# Reshaping a minibinder against YaaA

The target was the S4 domain-containing protein YaaA from a Caldilineaceae bacterium: MEEYIKLDQFLKLARVVQTGGEAKFLIQSGEVTVNGVEETRRGRKLYHGDLVMIEGEEMLVMMHDVDEEDFDEQDTAEEDEVEQ

The starting design was a 93-residue minibinder: SRREIIRRIREIFPEIFRGILRRRRRKKKKKKKKLKLKLSEEEERELIREISRALRRRLRKLGLDNITVRLNPYKKEEKGTITYIWAIILRRQ

Backbone model:
């Protein structure tokens, strides 16, 4: 129910770093904050809505579930009038 | 003001995401009960583009044109549920 991503994984996701070693070094150097608080643990759990900041860049963690029922919907006879 | 921008994004992003998924279901006229939820790299890029465009449009309507948004998805799959985790990178122009 509460999905999370670890801080080191998130920095790789955001392409702030390319490797786990880079992430570990950056986090342990104290240059990363989570929700305004310095974080030095690479395994810090980040949840939906958390805000990560490094070197003036703000990175918002957003999560959204997609289950198989969302793709298994029969959407027949509906018009495609809505477009943008 | 920065805190307000972040709050707005937290509010509108789920609406955008769900709207796009609904449109994708309607485009698929086929019923796939075991549709693999794994998207190809190409399909993921298109999803990212759709969400990015929708988010920028909503931010523009709120008067927040000076925010650049980049989305990087990560997906985790458990028991038929895929959770997309997004890094939304905010930069002022």
């Amino acid at each position: 129910m509460e999905e999370y991503i670890k801080l080191d994984q998130f920095l790789k996701l955001a392409r702030v770093v390319q490797t786990g070693g880079e992430a570990k070094f950056l986090i342990q150097s104290g240059e990363v904050t989570v929700n305004g608080v310095e974080e030095t643990r690479r395994g810090r759990k980040l949840y939906h809505g958390d805000l990560v900041m490094i070197e003036g860049e703000e990175m918002l963690v957003m999560m959204h579930d997609v289950d198989e029922e969302d793709f298994d919907e029969q959407d027949t006879a509906e018009e495609d009038e809505v477009e943008q | 003001s920065r805190r307000e921008i972040i709050r707005r994004i937290r509010e509108i992003f789920p609406e955008i995401f769900r709207g796009i998924l609904r449109r994708r279901r309607r485009k698929k006229k086929k019923k796939k009960k075991k549709l693999k939820l794994k998207l190809s790299e190409e399909e993921e890029r298109e999803l990212i583009r759709e969400i990015s465009r929708a988010l920028r449009r909503r931010l523009r309507k709120l008067g927040l044109d000076n925010i650049t948004v980049r989305l990087n998805p990560y997906k985790k799959e458990e028991k038929g549920t895929i959770t997309y985790i997004w890094a939304i990178i905010l930069r002022r122009q």

Let's begin with the site. The binder's second strand lay along the target's strand, making backbone hydrogen bonds with E58, L60, M62, H64 and V66. The binder's first helix covered the target's L51, L60 and M62, while its first strand reached the target's E3, Y4 and L13. Every structure and effect we'll discuss was computed by modelling the interface, and none was measured.

## Trial 1: R10K

With R10K in place, predicted binding stayed level, and we kept the starting design. In the binder's first helix, arginine had hydrogen-bonded to the backbone of the target's G49 and rested against G49 and L60. Lysine did the same, plausibly because it too carries a positively charged donor on a long hydrocarbon stem.

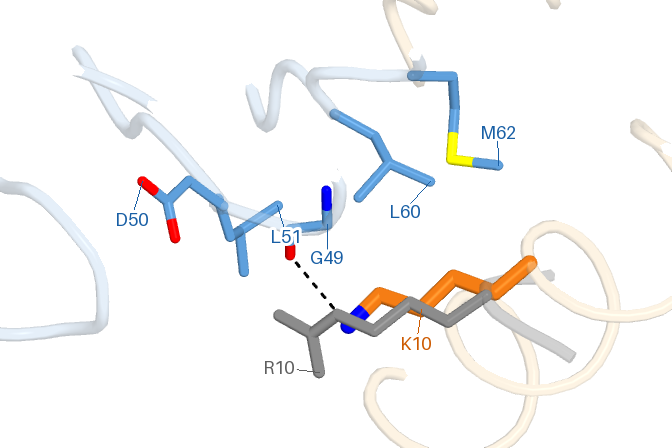
R10K near the target's G49, L51 and L60, with the old side chain gray, the new one orange and target residues blue. The close-ups each come from a single predicted structure, whose polar contacts are dashed; the text goes by what most predictions agree on, which may be fewer bonds.

## Trial 2: R26Q/I85A

R26Q/I85A was expected to weaken the complex, and was dropped. On the binder's second strand, I85 had touched the target's I5 and M63, whereas alanine reached only M63. Helix residue 26 lost a faint contact with the target's E78 and E79, and the binder's K76 lost its hydrogen bond to the target's Y4 backbone. Reduced hydrophobic packing is a likely cause, though neither replacement was tested alone.

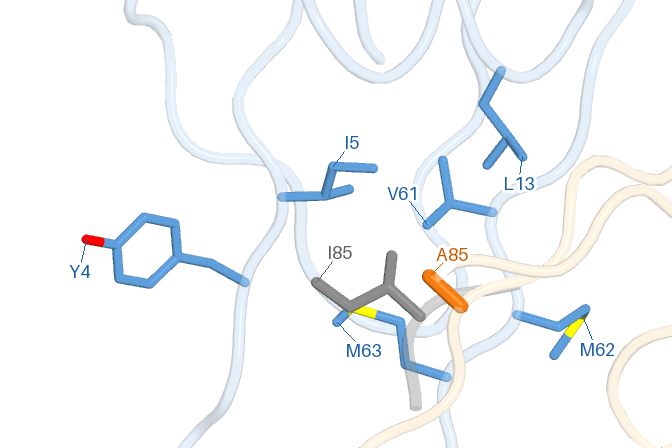
I85A beside the target's I5 and M63.

## Trial 3: W86F

W86F was a predicted improvement on the starting design and became the best design so far. This second-strand position kept its backbone hydrogen bond with the target's M62, but the smaller ring no longer packed against that methionine. The contacts did not explain the gain.

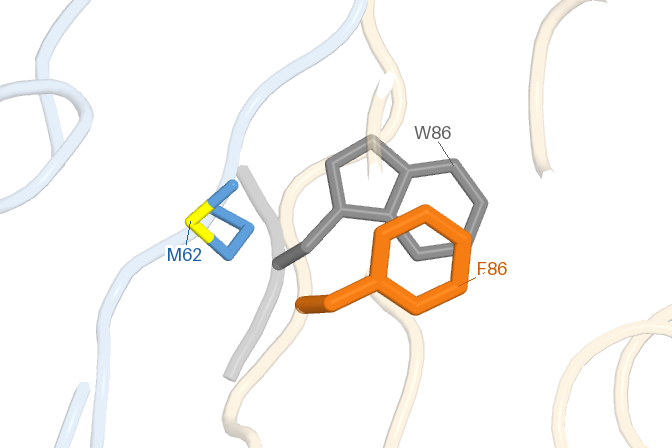
W86F next to the target's M62.

## Trial 4: K75Q/I88L

The K75Q/I88L variant was predicted to bind far more strongly than the best design so far, and we carried it forward. Position 75, on the binder's first strand, made no lasting target contact either way. On the second strand, leucine preserved isoleucine's backbone bond with the target's L60 and its packing against M62.

The pose moved, however: the binder's L37 met the target's F71, and the binder's I89 left the target's M59. Leucine's different branching may have let the surfaces settle better, but we could not separate that from the removal of the lysine charge.

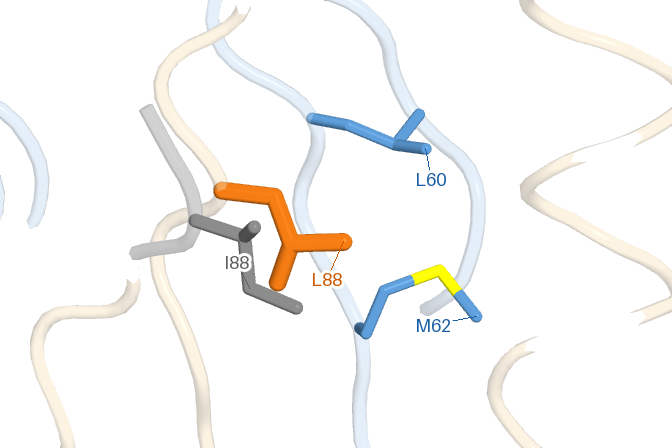
I88L beside the target's L60 and M62.

## Trial 5: R10S/R25K/N72E

With R10S/R25K/N72E, modelled binding fell sharply, so we set the variant aside. In the helix, serine lost the hydrogen bond to the target's G49 and only grazed L60 and M62. Yet K25, further along, gained packing on the target's F71 and a salt bridge with D72. First-strand E72 traded a hydrogen bond to the target's L13 backbone for a salt bridge with R15. Exposed charge pairs often contribute little, and these may have been poor compensation for the lost backbone bonds.

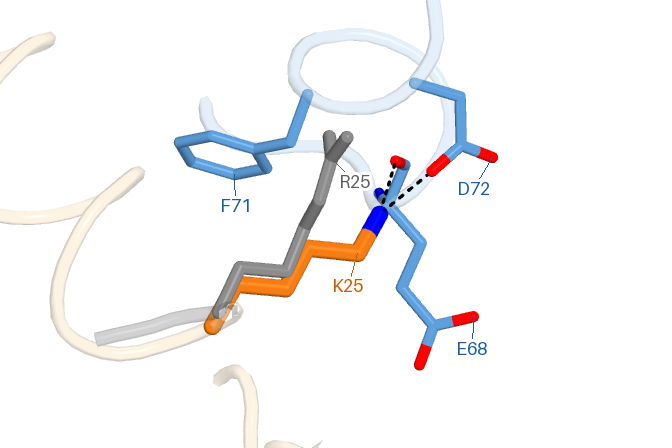
R25K near the target's E68, F71 and D72, with the old binder laid onto the new pose.

## Trial 6: R10K/P14Q/L88T

R10K/P14Q/L88T was expected to weaken the complex greatly, and was not kept. The binder's K10 preserved the arginine's contacts. Helix residue 14 gave up proline's packing on the target's M62 and H64, as glutamine hydrogen-bonded to H48 instead. T88 kept its backbone bond but lay against the target's L60 in place of M62. Since R10K alone had been neutral, suspicion falls on the other two replacements, which put polar groups where hydrocarbon had covered M62.

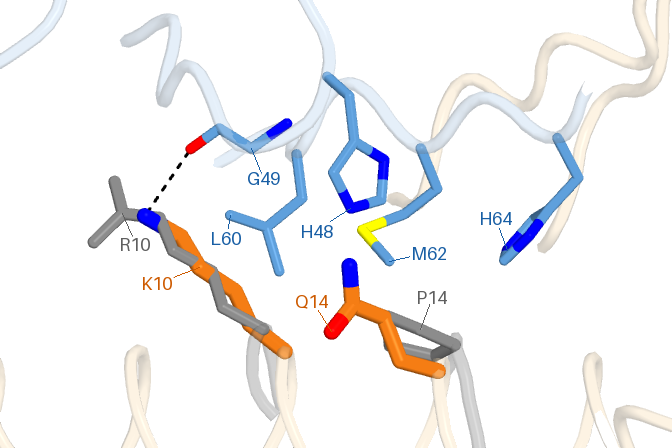
R10K and P14Q near the target's H48, G49, M62 and H64, with the old binder laid onto the new pose.

## Trial 7: R10E/K28Y

R10E/K28Y was a large predicted regression from the best design so far, and was discarded. Helix position 28 had no persistent target contact before or after. Glutamate at 10, which cannot donate a hydrogen bond when charged, lost the link to the target's G49 and merely brushed L60. Taken with serine and lysine, this suggests that the position needs both reach and a donor.

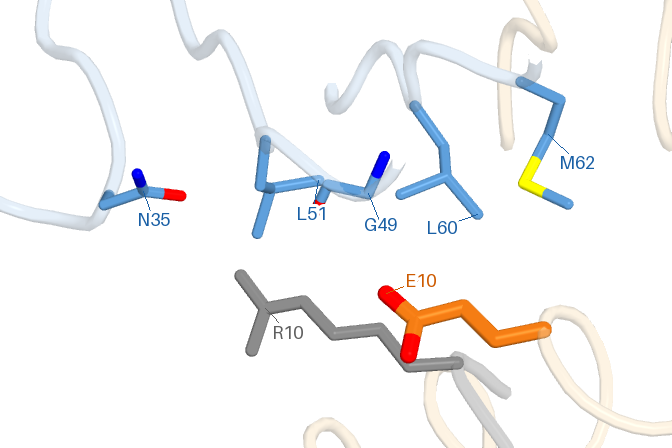
R10E facing the target's G49, L51 and L60.

## Trial 8: F13Y/R70A

The F13Y/R70A variant was predicted to bind much less strongly, and we left it behind. Helix residue F13 had packed against the target's M62 and H64, while tyrosine retained only M62. The neighbouring binder residue P14 also lost M62. On the first strand, alanine removed R70's slight touch on the target's A14. The added hydroxyl may have disturbed a snug patch, although R70A could share responsibility.

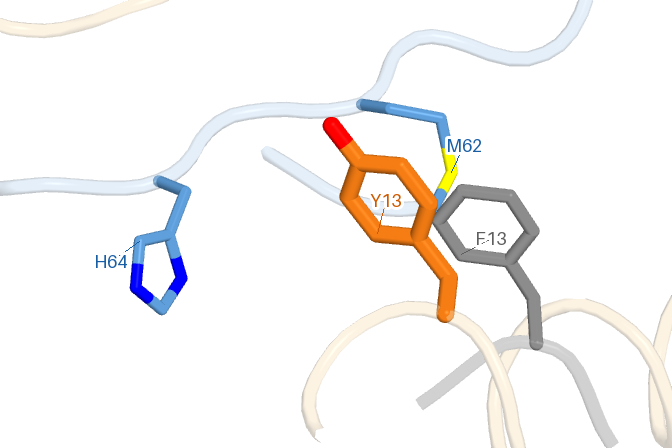
F13Y beside the target's M62 and H64.

## Trial 9: F17L/K32I/Y84A

With F17L/K32I/Y84A, predicted binding dropped steeply, and the variant was rejected. Helix residue 17 still touched the target's H64, while loop residue 32 lost its glancing contact with the target's acidic tail. Second-strand A84 kept the backbone bond with the target's H64 but lost tyrosine's packing on V66. The pose shifted, separating the binder's P14 and L37 from the target's M62 and F71, respectively. Removing two aromatic rings may have left this end of the interface underfilled.

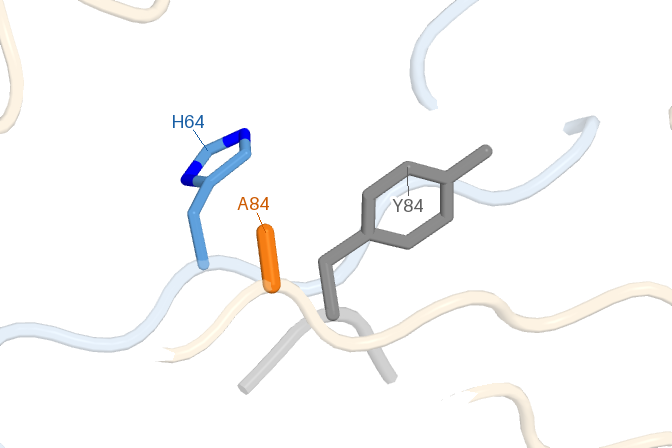
Y84A near the target's H64, with the old binder laid onto the new pose.

## Trial 10: P73M/Y74M/K76R

P73M/Y74M/K76R was expected to strengthen the complex, and became the best design so far. All three replacements sat on the binder's first strand and preserved the old contacts. M73 grazed the target's L13, M74 packed against it, and R76 kept the salt bridge with E3 and the hydrogen bond to the Y4 backbone.

The gains lay elsewhere: the binder's R70 hydrogen-bonded to the target's A14 backbone, while binder residues F86 and I89 regained the target's M62 and M59, respectively. Removing proline may have let the strand relax, but no variant isolated that effect.

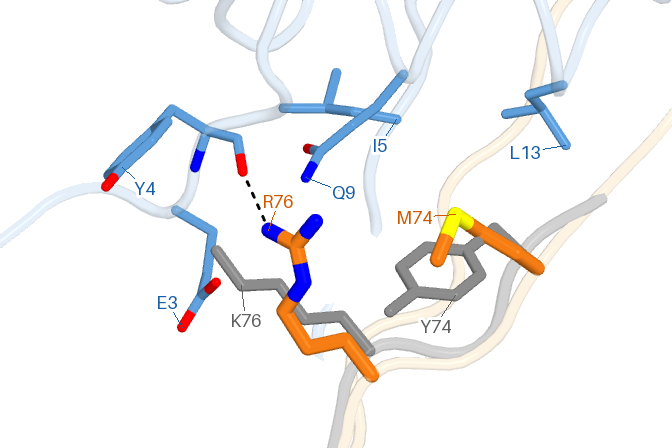
K76R and Y74M near the target's E3, Y4 and L13, with the old binder laid onto the new pose.

## Trial 11: R10K/T81R/I82L

R10K/T81R/I82L brought no clear predicted change from the best design so far, and was not adopted. K10 again held the target's G49. On the binder's second strand, R81 turned a packing contact with the target's D65 into a salt bridge, and L82 kept the backbone bond and packing with V66. Meanwhile, the binder's I6 and I9 lost the target's L60, and the binder's L88 picked it up. These shifts may have balanced out.

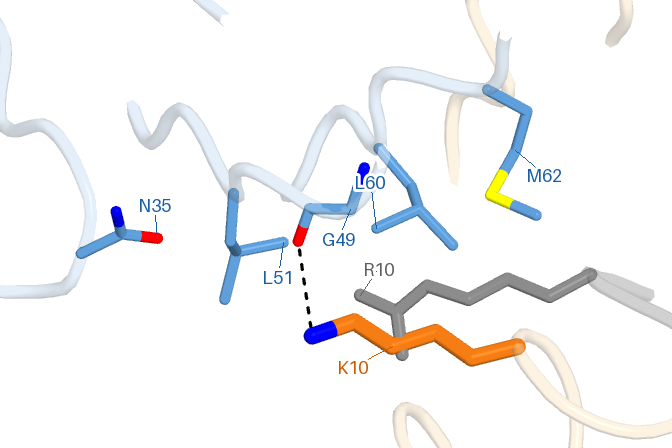
R10K near the target's G49, L60 and M62.

## Trial 12: K38L/I82L

The K38L/I82L variant was predicted to bind about as strongly as the best design so far, which we retained. Loop position 38 made no regular target contact with either side chain. L82 again reproduced isoleucine's backbone bond and packing with the target's V66, suggesting that either hydrophobic shape fits here.

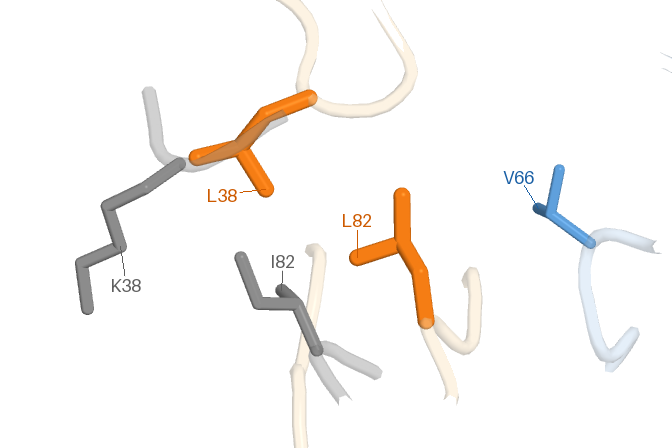
I82L and K38L, shown with the target's V66.

## Trial 13: R25N/K34R

With R25N/K34R, computed binding held steady, and neither replacement was kept. Helix residue 25 still touched the target's F71 but left D70. In the binder's loop, R34 lost lysine's packing and salt bridge with the target's E68. That this cost no evident ground suggests these peripheral contacts contributed little.

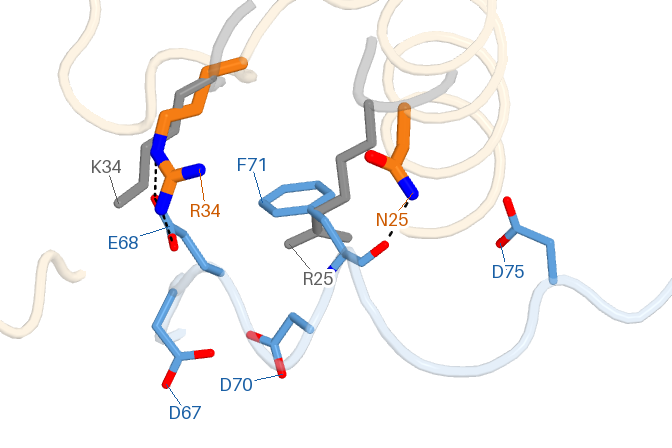
R25N and K34R near the target's E68, D70 and F71.

## Trial 14: R2M/L21N

R2M/L21N was expected to leave the complex essentially unchanged, so we passed over it. At the start of the binder's helix, methionine kept the packing against the target's E58 but could not form arginine's salt bridge. Further along, N21 lost leucine's light touch on the target's V66. Here was another edge salt bridge that appeared dispensable.

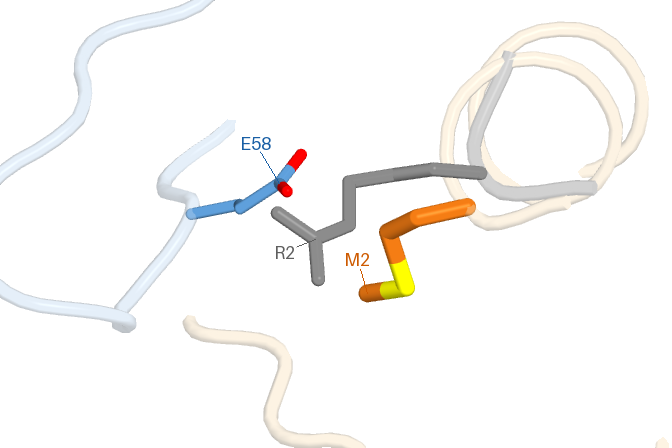
R2M beside the target's E58, with the old binder laid onto the new pose.

## Trial 15: E78Y/I89M

E78Y/I89M made no appreciable predicted difference, and was not carried forward. Tyrosine on the binder's first strand removed a negative charge close to the target's E3, and second-strand M89 kept isoleucine's packing on the target's A14 and M59. Any relief from repulsion may have been offset by losses elsewhere, including the hydrogen bond from the binder's R70 to the target's A14.

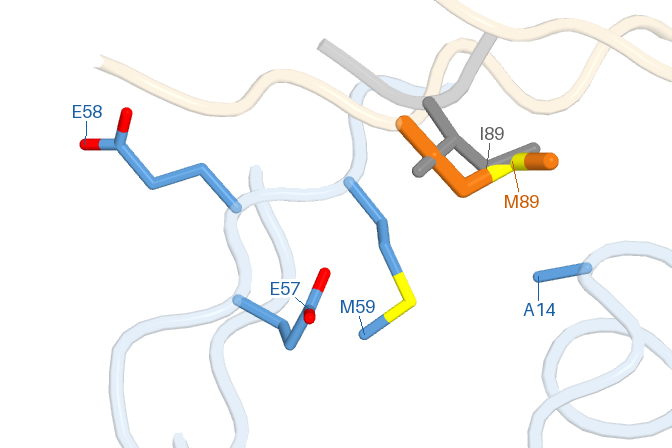
I89M beside the target's A14 and M59.

## Trial 16: L21K/R76Y/L88R

The L21K/R76Y/L88R variant was predicted to bind far less strongly, and was abandoned. The model could not place it reliably, so we can reason only from the old contacts. The binder's L21 had skimmed the target's V66, R76 had held the target's E3 and Y4, and L88 had packed on the target's M62. Tyrosine cannot make the salt bridge, and arginine at 88 would bring charge to a hydrophobic patch. Either could have hurt, and L21K may have contributed.

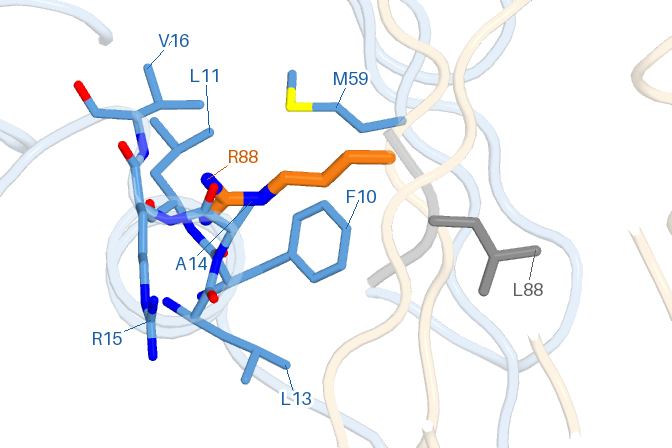
L88R with the target's L13, A14 and M59, the variant laid onto the earlier design's pose.

## Trial 17: R10K

With R10K alone on this later design, predicted binding again stayed level, and we kept arginine. Lysine maintained the hydrogen bond to the target's G49 and the packing on G49 and L60. As in trial 11, the binder's L88 gained the target's L60 while the binder's I6 and I9 lost it.

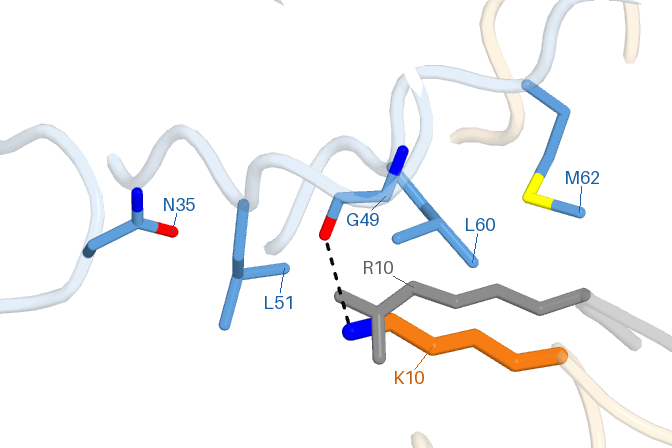
R10K beside the target's G49, L51 and L60.

## The final design and what the target wants

The overall best came from trial 10 and carried P73M/Y74M/K75Q/K76R/W86F/I88L: SRREIIRRIREIFPEIFRGILRRRRRKKKKKKKKLKLKLSEEEERELIREISRALRRRLRKLGLDNITVRLNMMQREEKGTITYIFALILRRQ

Its interface was modelled with confidence, and its predicted binding was far stronger than that of the starting design.

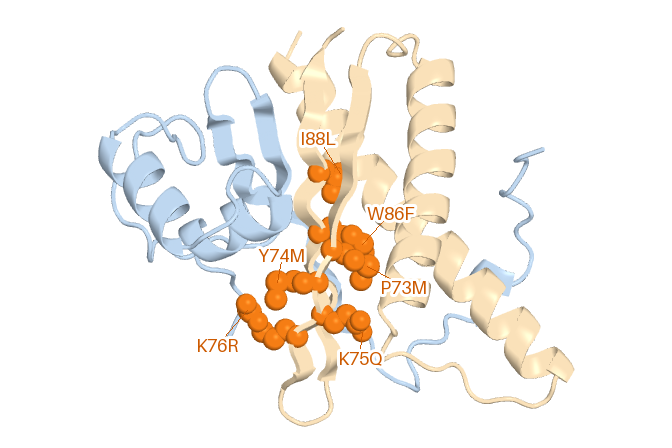
The whole final complex, with the target pale blue, the binder pale orange and side chains that differ from the start as orange spheres.

So what should we take away? The predictions favored a binder strand paired along the target's E58 to V66, with hydrophobic side chains around it. On the binder, that meant F13, P14, F86 and L88 over the target's M62, Y84 against V66, and I85 reaching I5 and M63. They also favored a long, positive donor at binder position 10, arginine or lysine, for the target's G49 backbone. The best designs kept a positive residue at 76 for the target's E3 and Y4, and a bulky hydrophobic one at 74 for L13.

The predictions argued against short or acidic residues at binder position 10, alanine at 84 or 85, and added polarity at 13, 14 or 88, although each of these was tested alongside other replacements. Binder positions 82 and 89 tolerated hydrophobic swaps, and edge salt bridges from 2, 34 and 81 seemed to matter little. Above all, the predictions favored preserving the backbone hydrogen bonds and a close, nonpolar fit around the target's M62.